Q: The target is the AbiEi antitoxin, a transcriptional regulator, or possibly one domain of it: MKLNKNEEWIISYLKGKDYVSPSVIGKTHSQAFGFSETHHSSWASPICLRLVKKGLLLRNDKGHYKLNEI

The starting design is an 89-residue minibinder: QKKKKRIAKFLKKIIRIIIQNNIEAIKKIKKKGKKFKFEAEDEEYEAEAVAEILLQFAELSDSELEQLLLQYDEEDLELILKWLQAFAQ

The predicted pose of the binder on its target:
Amino acid sequence: MKLNKNEEWIISYLKGKDYVSPSVIGKTHSQAFGFSETHHSSWASPICLRLVKKGLLLRNDKGHYKLNEI
Amino acid sequence: QKKKKRIAKFLKKIIRIIIQNNIEAIKKIKKKGKKFKFEAEDEEYEAEAVAEILLQFAELSDSELEQLLLQYDEEDLELILKWLQAFAQ
């Protein structure tokens, strides 16, 4: 399966973690890359939803994300 | 990079127009918490999440939205446009 750079970063970030909010995911990404986003969940959520659709992430009732480690 | 900036400015305008023209429908879907049933039905469990994202985009300034679009890859931008197409019918 071919992943883009943002997808790969999110998967790598989520390794070994429990459910993480898109706000935290986006904030951490901004800090790691010299941050240009002002609404961190807006960056993360579309990408995370696509990863859920690809079967690589799980999404809970709160809209938080975790690796689908099968 | 001038090309990517020009594309981001153009997409920003399109996203803004489509969201504003459909803002009440988007709010309705978020409020109901139901899956969206149109041609994007494979994304129905995502419809309330998609609506939330689009409402967040509506709250961004033009500068903030432009900067956000510059951080996406082409595949990411295509996803956002596909979602907007589902609301704009």
């Amino acid at each position: 399966m071919k992943l883009n750079k943002n997808e790969e970063w999110i998967i790598s970030y989520l390794k070994g973690k429990d459910y993480v909010s898109p706000s935290v995911i986006g904030k951490t990404h901004s800090q790691a890359f010299g941050f240009s986003e002002t609404h961190h969940s807006s960056w993360a959520s579309p990408i995370c939803l696509r990863l859920v659709k690809k079967g690589l992430l799980l999404r809970n009732d709160k809209g938080h994300y975790k690796l689908n480690e099968i | 990079q001038k090309k990517k900036k020009r594309i981001a400015k153009f997409l920003k305008k399109i996203i803004r127009i489509i969201i504003q023209n459909n803002i009440e429908a988007i709010k309705k879907i978020k409020k109901k918490g139901k899956k969206f049933k149109f041609e994007a039905e494979d994304e129905e469990y995502e419809a309330e999440a998609v609506a939330e994202i689009l409402l967040q985009f509506a709250e961004l300034s033009d500068s903030e939205l432009e900067q956000l679009l510059l951080q996406y890859d082409e595949e990411d931008l295509e996803l956002i446009l596909k979602w907007l197409q589902a609301f704009a019918q």

Where do they meet?

A: The site takes in target helix residues K5, N6, H29, S42, W43, S45, P46, I47, L49, R50 and K53, along with the target's strand residue R59 and loop residues N4 and F35 through H39. All structures and binding outcomes here are predictions, and experiments might show something different.

Q: The first substitution is E75→S, in binder helix 4. The glutamate lies near target E7 and makes a backbone hydrogen bond to target R50. Would this likely compromise the binder's hold?

A: Unlikely; the hold is predicted to tighten. Serine keeps the backbone bond and adds a hydrogen bond to target N4. Elsewhere, binder I53, Y72 and I80 gain contacts with target L49, the W43 backbone and P46, respectively. A small, neutral side chain probably helps by removing repulsion between the glutamates while still offering a polar partner. This becomes the running best.

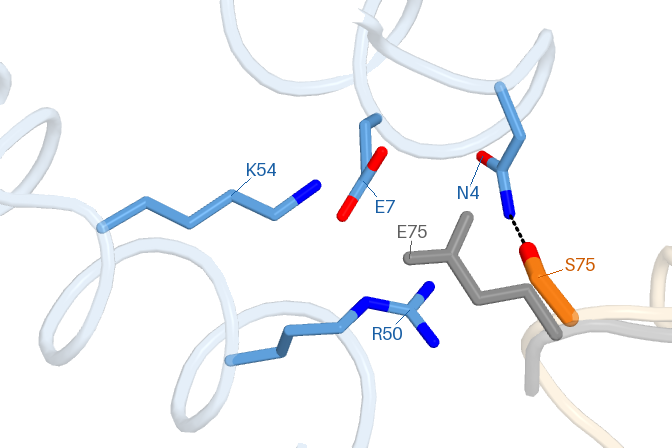
E75→S beside target N4, E7, R50 and K54, with the old side chain gray, the new one orange and target residues blue. Throughout, dashed lines are the polar contacts of just the one model drawn; a bond that most other predictions lack is treated as absent in the text.

Q: In binder helix 3, Q71 rests against target F35 and makes a backbone hydrogen bond to target N6. True or false: Q71→S weakens binding.

A: False; predicted binding hardly shifts. Serine preserves both contacts and adds a hydrogen bond to target W43, to no evident benefit. The long glutamine seems dispensable, but the running best stays as it is.

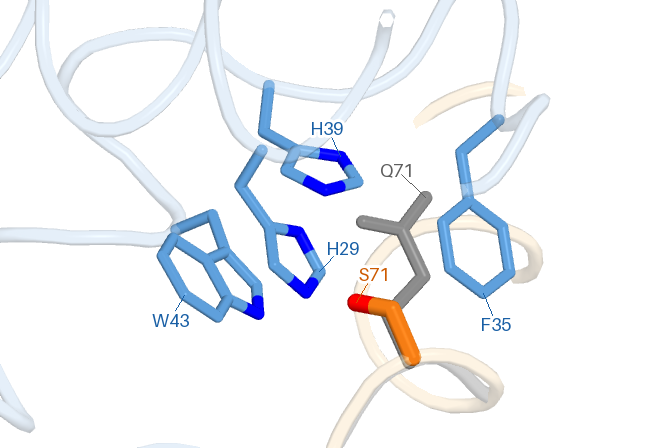
Q71→S with target H29, F35, H39 and W43.

Q: Another variant combines E64→D and Q71→N in helix 3 with D76→T and I80→E in helix 4. E64 grazes target T38 and H39, Q71 meets target N6 and F35, and I80 lies on target P46. D76 hydrogen-bonds to target N4 and N6, touches target I47 and forms a salt bridge with target R50. Should this set go into affinity maturation?

A: No; it is predicted to undermine binding severely, and no reliable bound arrangement emerges. Losing the aspartate's network or putting a charge against proline could be responsible, though neither is tested alone.

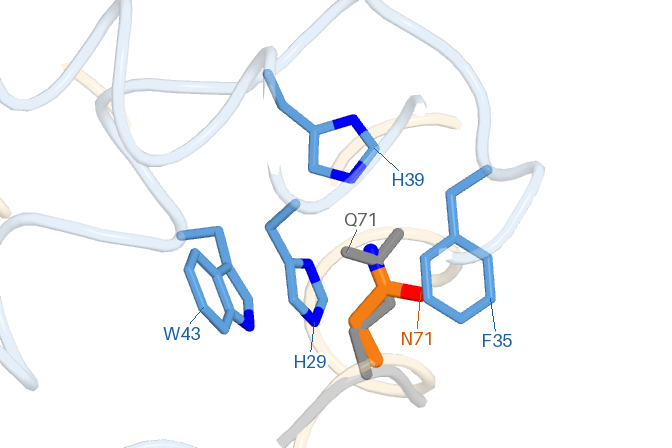
Q71→N, laid onto the earlier design's pose, with target H29, F35, H39 and W43.

Q: The binder's own K5, in helix 1, has no lasting contact with the target. Does the K5→R variant lose affinity?

A: No, computed affinity is preserved. Arginine keeps the positive charge and likewise finds no steady partner. The running best is unchanged.

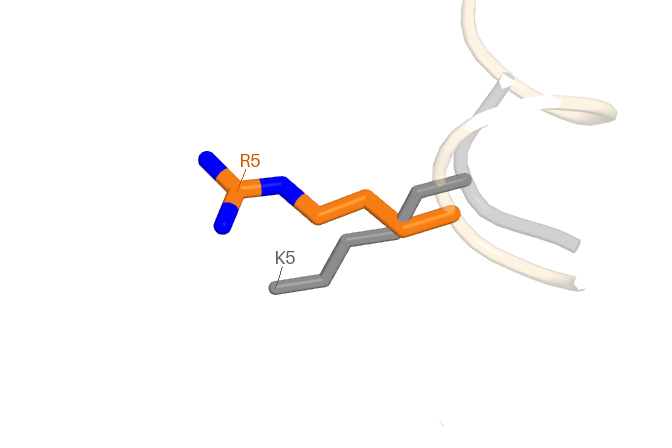
Binder K5→R, with no target residue close enough to draw.

Q: Binder loop residue E41 only brushes target R50. Does the E41→D variant hold on more tightly?

A: Seemingly not; its modelled grip stays similar, so it is not kept. The shorter aspartate has no steady contact, which suggests that the original one contributes little.

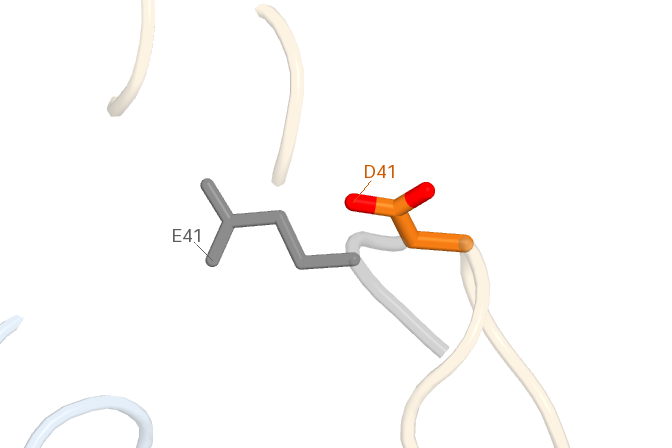
E41→D, with the old binder laid onto the new pose and no target residue near enough to show.

Q: L68, in binder helix 3, nestles against target S42 and W43. Would L68→F likely compromise the hold?

A: Yes, the predicted loss is large, and leucine stays. Phenylalanine touches the same residues and reaches target H39 too, but binder I53 loses target L49 and binder F57 loses target S42. The bulkier ring may wedge helix 2 away from the surface, so that a local gain costs packing elsewhere.

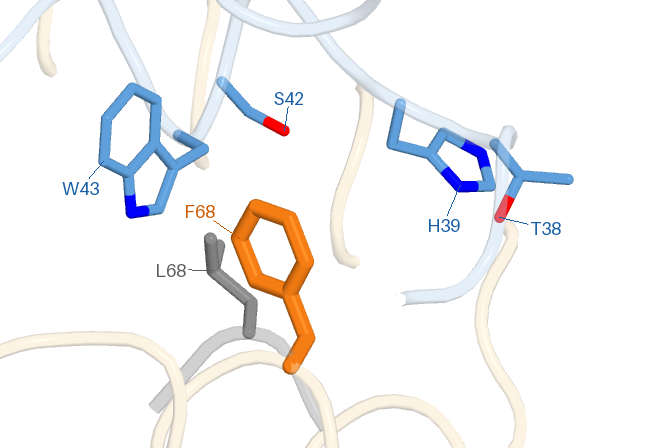
L68→F among target T38, H39, S42 and W43.

Q: F57, in binder helix 2, leans on target S42. True or false: F57→Y makes a weaker binder.

A: False; computed binding is much the same. Tyrosine still meets target S42, while binder I80 loses its contact with target P46. The added hydroxyl appears to offer little, and the substitution is not carried forward.

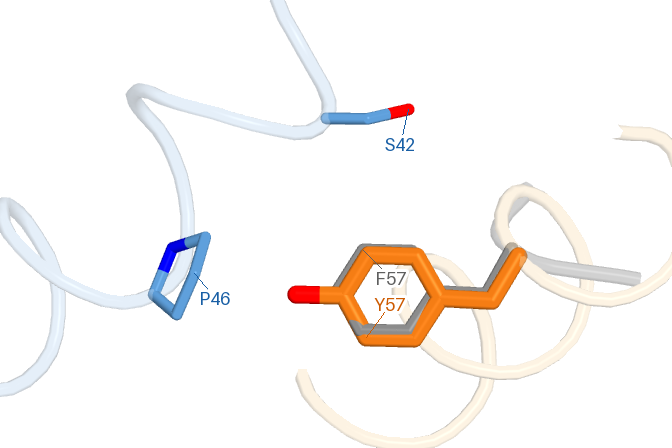
F57→Y beside target S42 and P46.

Q: E46, in binder strand 2, forms a salt bridge with target R59. Should E46→S go into affinity maturation?

A: It is optional; predicted binding seems unaffected. Serine has no stable contact, and binder D73 loses a hydrogen bond to the backbone of target N6. However, binder E48 takes over the bridge to target R59, which may compensate. The running best keeps E46.

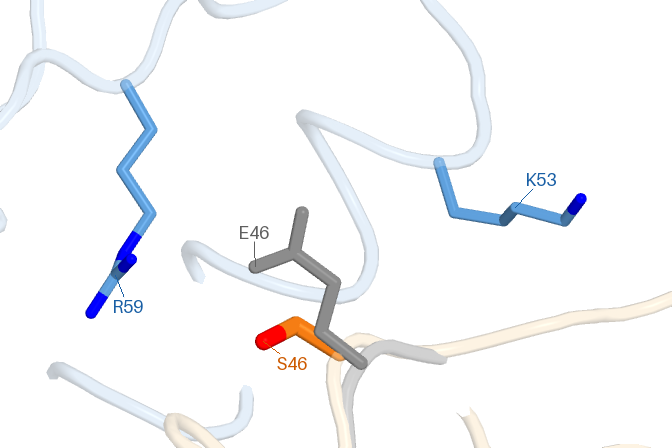
E46→S with target K53 and R59.

Q: Back at binder E41, with its faint touch on target R50, does the E41→M variant lose affinity?

A: No, affinity is expected to hold. Methionine makes no lasting contact either, so this loop position seems to matter little whether acidic or hydrophobic. E41 remains.

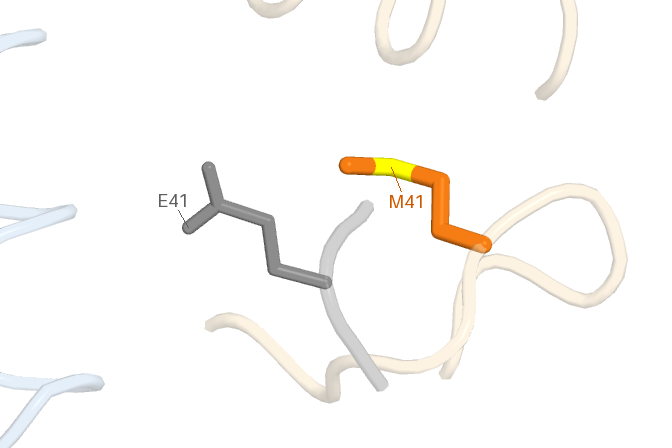
E41→M, with the old binder laid onto the new pose and no target residue within drawing range.

Q: Now take E43→S, Q56→L, L68→S and Y72→P together. In strand 2, E43 skims target K53, and in helix 2, Q56 skims target S41 and S42. L68 sits on target S42 and W43. Loop residue Y72 hydrogen-bonds to the backbone of both and lies against target W43 and I47. Does this variant hold on more tightly?

A: Seemingly not; its predicted grip loosens drastically, leaving no trustworthy pose. Stripping two large side chains from around target W43 is a plausible cause, though the four effects cannot be separated.

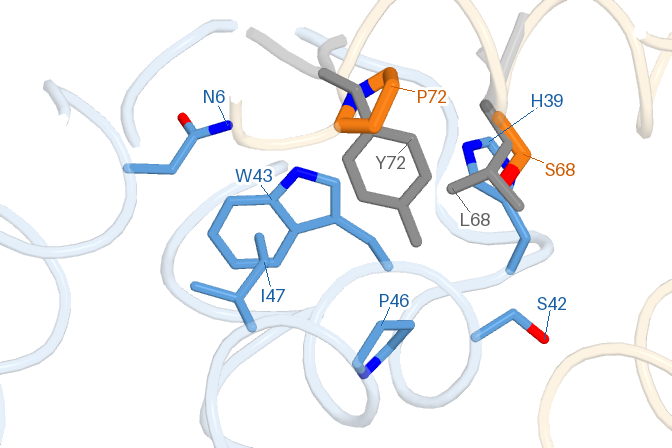
Y72→P and L68→S, laid onto the earlier design's pose, with target N6, H39, S42, W43, P46 and I47.

Q: What about E43→L, E46→V, L60→Q and D73→R? The two strand glutamates respectively graze target K53 and pair with target R59. In the binder's loops, L60 touches target H39, while D73 rests on target N4 and hydrogen-bonds to the backbone of target K5 and N6. Would the hold likely suffer?

A: Yes, greatly, according to the prediction, and the binder cannot be placed with confidence. Aspartate suits exposed backbone amides at the start of a helix, whereas arginine does not. That may contribute, alongside the other substitutions. None is kept.

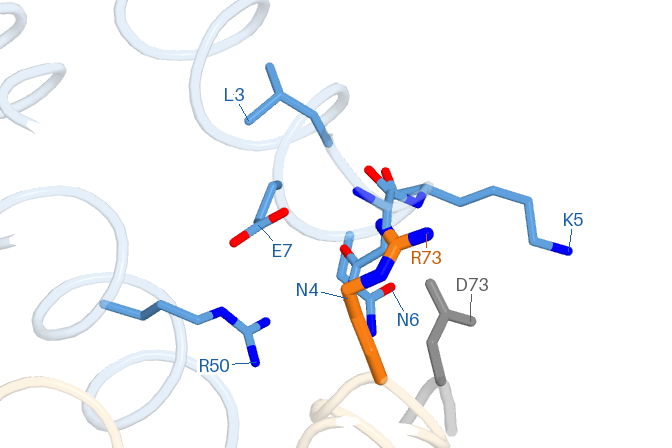
D73→R, laid onto the earlier design's pose, with target L3, N4, K5, N6, E7 and R50.

Q: The next variant has K5→R, A49→D, L60→M and Q71→A. Binder K5 has no steady partner, A49 in helix 2 touches target L49, L60 touches target H39, and Q71 meets target N6 and F35. True or false: this makes a weaker binder.

A: False, it is predicted to be stronger, and it becomes the running best. D49 forms a salt bridge with target R59, and M60 stays on target H39. A71 keeps glutamine's contacts and adds a backbone hydrogen bond to target W43. Binder E64, Q67 and L68 gain contacts with target H39, S36 and E37, respectively, while I53 and W83 leave target L49 and L68 leaves target S42. The new charge pair and a resettled helix 3 may explain the gain, but no single substitution can take the credit.

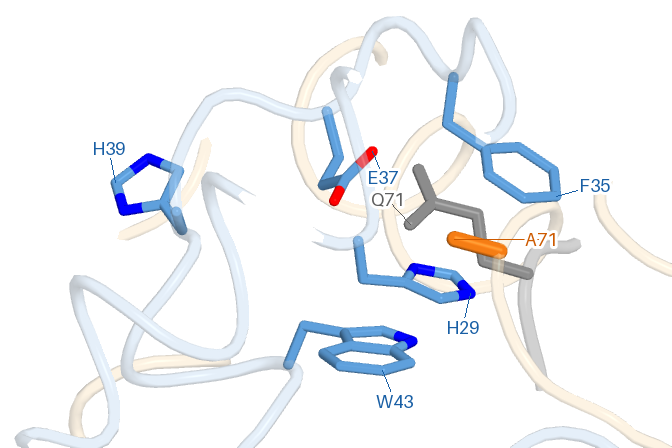
Q71→A with target H29, F35, E37, H39 and W43.

Q: On that design, consider D49→Q, Q56→S, S75→E and D76→E. D49 pairs with target R59, Q56 hydrogen-bonds to target S42, S75 bonds to target N4 and R50, and D76 engages target N4, N6, I47 and R50. Do these belong in affinity maturation?

A: No; they are predicted to undermine binding. Q49 lies against target L49 and R59 without a salt bridge, and E76 loses the bridge to target R50 while keeping the other contacts. S56 and E75 retain the hydrogen bonds, but E75 returns a negative charge to the vicinity of target E7. Poorer charge matching is the likely collective cause.

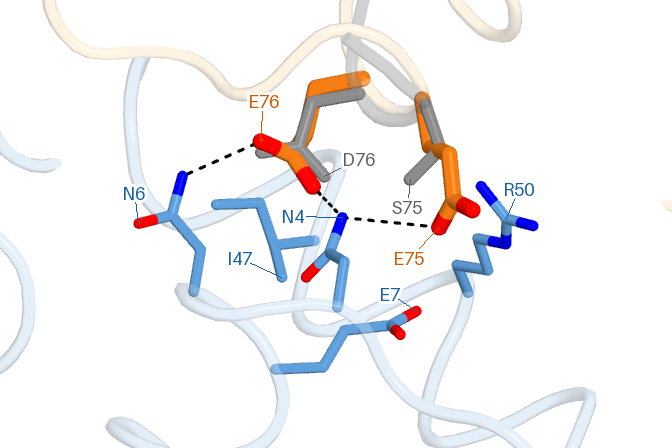
D76→E and S75→E with target N4, N6, E7, I47 and R50.

Q: Another set is E44→W, Q56→F, M60→T and D73→S. E44, in strand 2, makes a backbone hydrogen bond to target K53. Q56 bonds to target S42, M60 touches target H39, and D73 holds target N4, K5 and N6. Does this variant lose affinity?

A: Yes, predicted affinity falls sharply, with no dependable pose from which to read contacts. Replacing D73 again accompanies a collapse, but the new aromatic bulk or the loss of methionine could also be to blame.

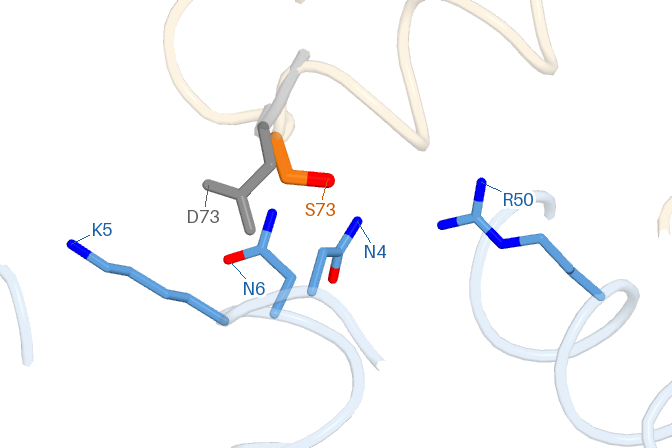
D73→S, laid onto the earlier design's pose, with target N4, K5, N6 and R50.

Q: Suppose the running best takes Q56→E, F57→W, L70→F and L79→S. Q56 bonds to target S42, which F57 now only brushes. L70 in helix 3 grazes target F35, and L79 in helix 4 sits against target P46 and R50. Is the grip tighter?

A: Seemingly not; the modelled grip is far looser. E56 keeps the hydrogen bond, and W57 and F70 make only glancing contacts. S79 leaves target P46 and scarcely reaches target R50. Binder E43 and E44 also lose target K53, and binder Y45 loses target R50. Removing leucine may leave a gap that unsettles the strand, although that substitution is not isolated.

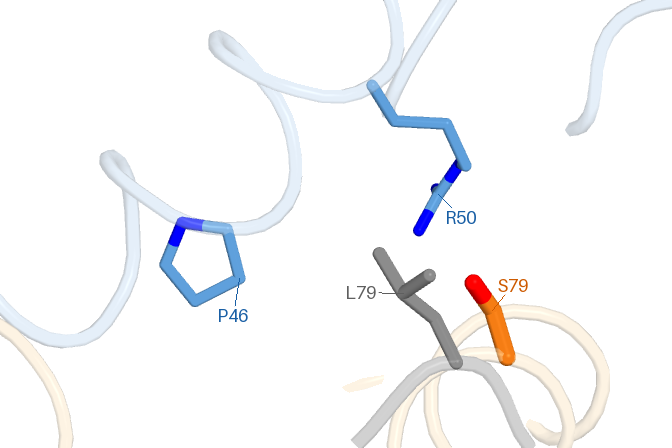
L79→S beside target P46 and R50.

Q: How about Y45→E, M60→Q, L68→I and A71→Q? In strand 2, Y45 lies across target L49, R50 and K53. M60 meets target H39, L68 meets target E37 and W43, and A71 meets target N6, F35 and W43. Would these likely compromise the hold?

A: Yes, it is expected to weaken greatly. E45 has no steady contact. Q60 and I68 keep target H39 and W43, respectively, and both reach target S42, while Q71 touches target W43 without the backbone bond. Binder I53 regains target L49, but Q56, E64 and Q67 lose contacts with target S42, H39 and S36. Losing tyrosine's broad surface and shifting helix 3 may both contribute.

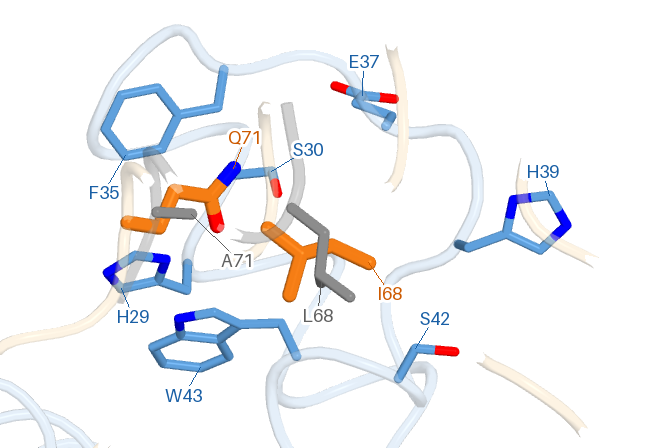
A71→Q and L68→I with target H29, S30, F35, E37, H39, S42 and W43.

Q: In the running best, binder F57 still just grazes target S42. True or false: F57→Y weakens binding in this setting.

A: False; predicted binding barely moves. Tyrosine only skims target S42 and P46, probably too lightly to matter, so phenylalanine stays.

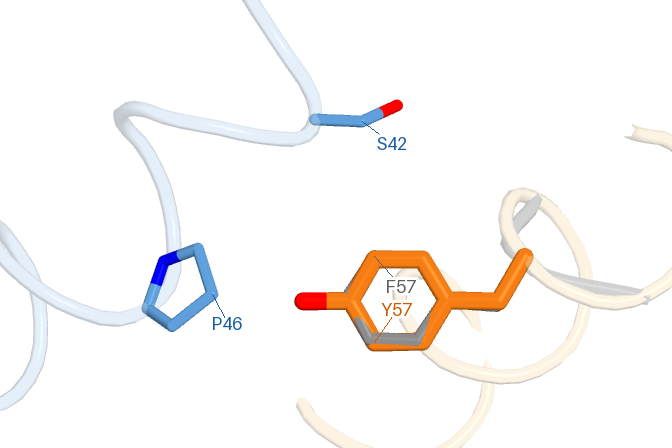
F57→Y with target S42 and P46.

Q: Which design comes out best overall?

A: The one carrying E75→S plus K5→R, A49→D, L60→M and Q71→A. It is predicted to bind far better than the start, with a confidently modelled interface.

Its sequence is: QKKKRRIAKFLKKIIRIIIQNNIEAIKKIKKKGKKFKFEAEDEEYEAEDVAEILLQFAEMSDSELEQLLLAYDESDLELILKWLQAFAQ

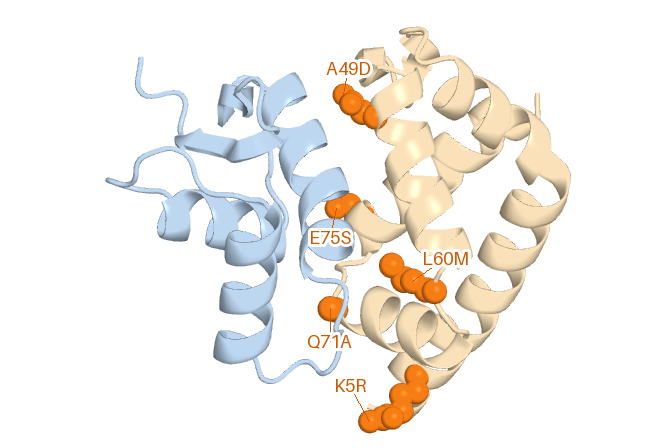
The whole final complex, with the target pale blue, the binder pale orange and side chains that differ from the start as orange spheres.

Q: So what does this target want from a binder?

A: The predictions favor a small, neutral, polar residue at binder position 75, near target N4 and E7, and leucine over a bulky ring at 68, against target W43. Single substitutions support both points.

The rest is inferred from contacts and combined substitutions. Aspartates appear to suit binder position 73, facing the backbone of target K5 and N6; position 76, facing target N4, N6 and R50; and position 49, facing target R59. For packing, the predictions favor binder Y72 on target W43 and I47, L79 on target P46 and R50, and Y45 across target L49, R50 and K53. Alanine fits at binder position 71 and methionine at 60, while the substitutions tried alone at 5, 41, 46 and 57 make little difference.

The things to avoid are a negative charge beside target E7, extra bulk at binder position 68, and sets of substitutions that strip away the aspartate networks or the large side chains covering target W43, P46 and R50.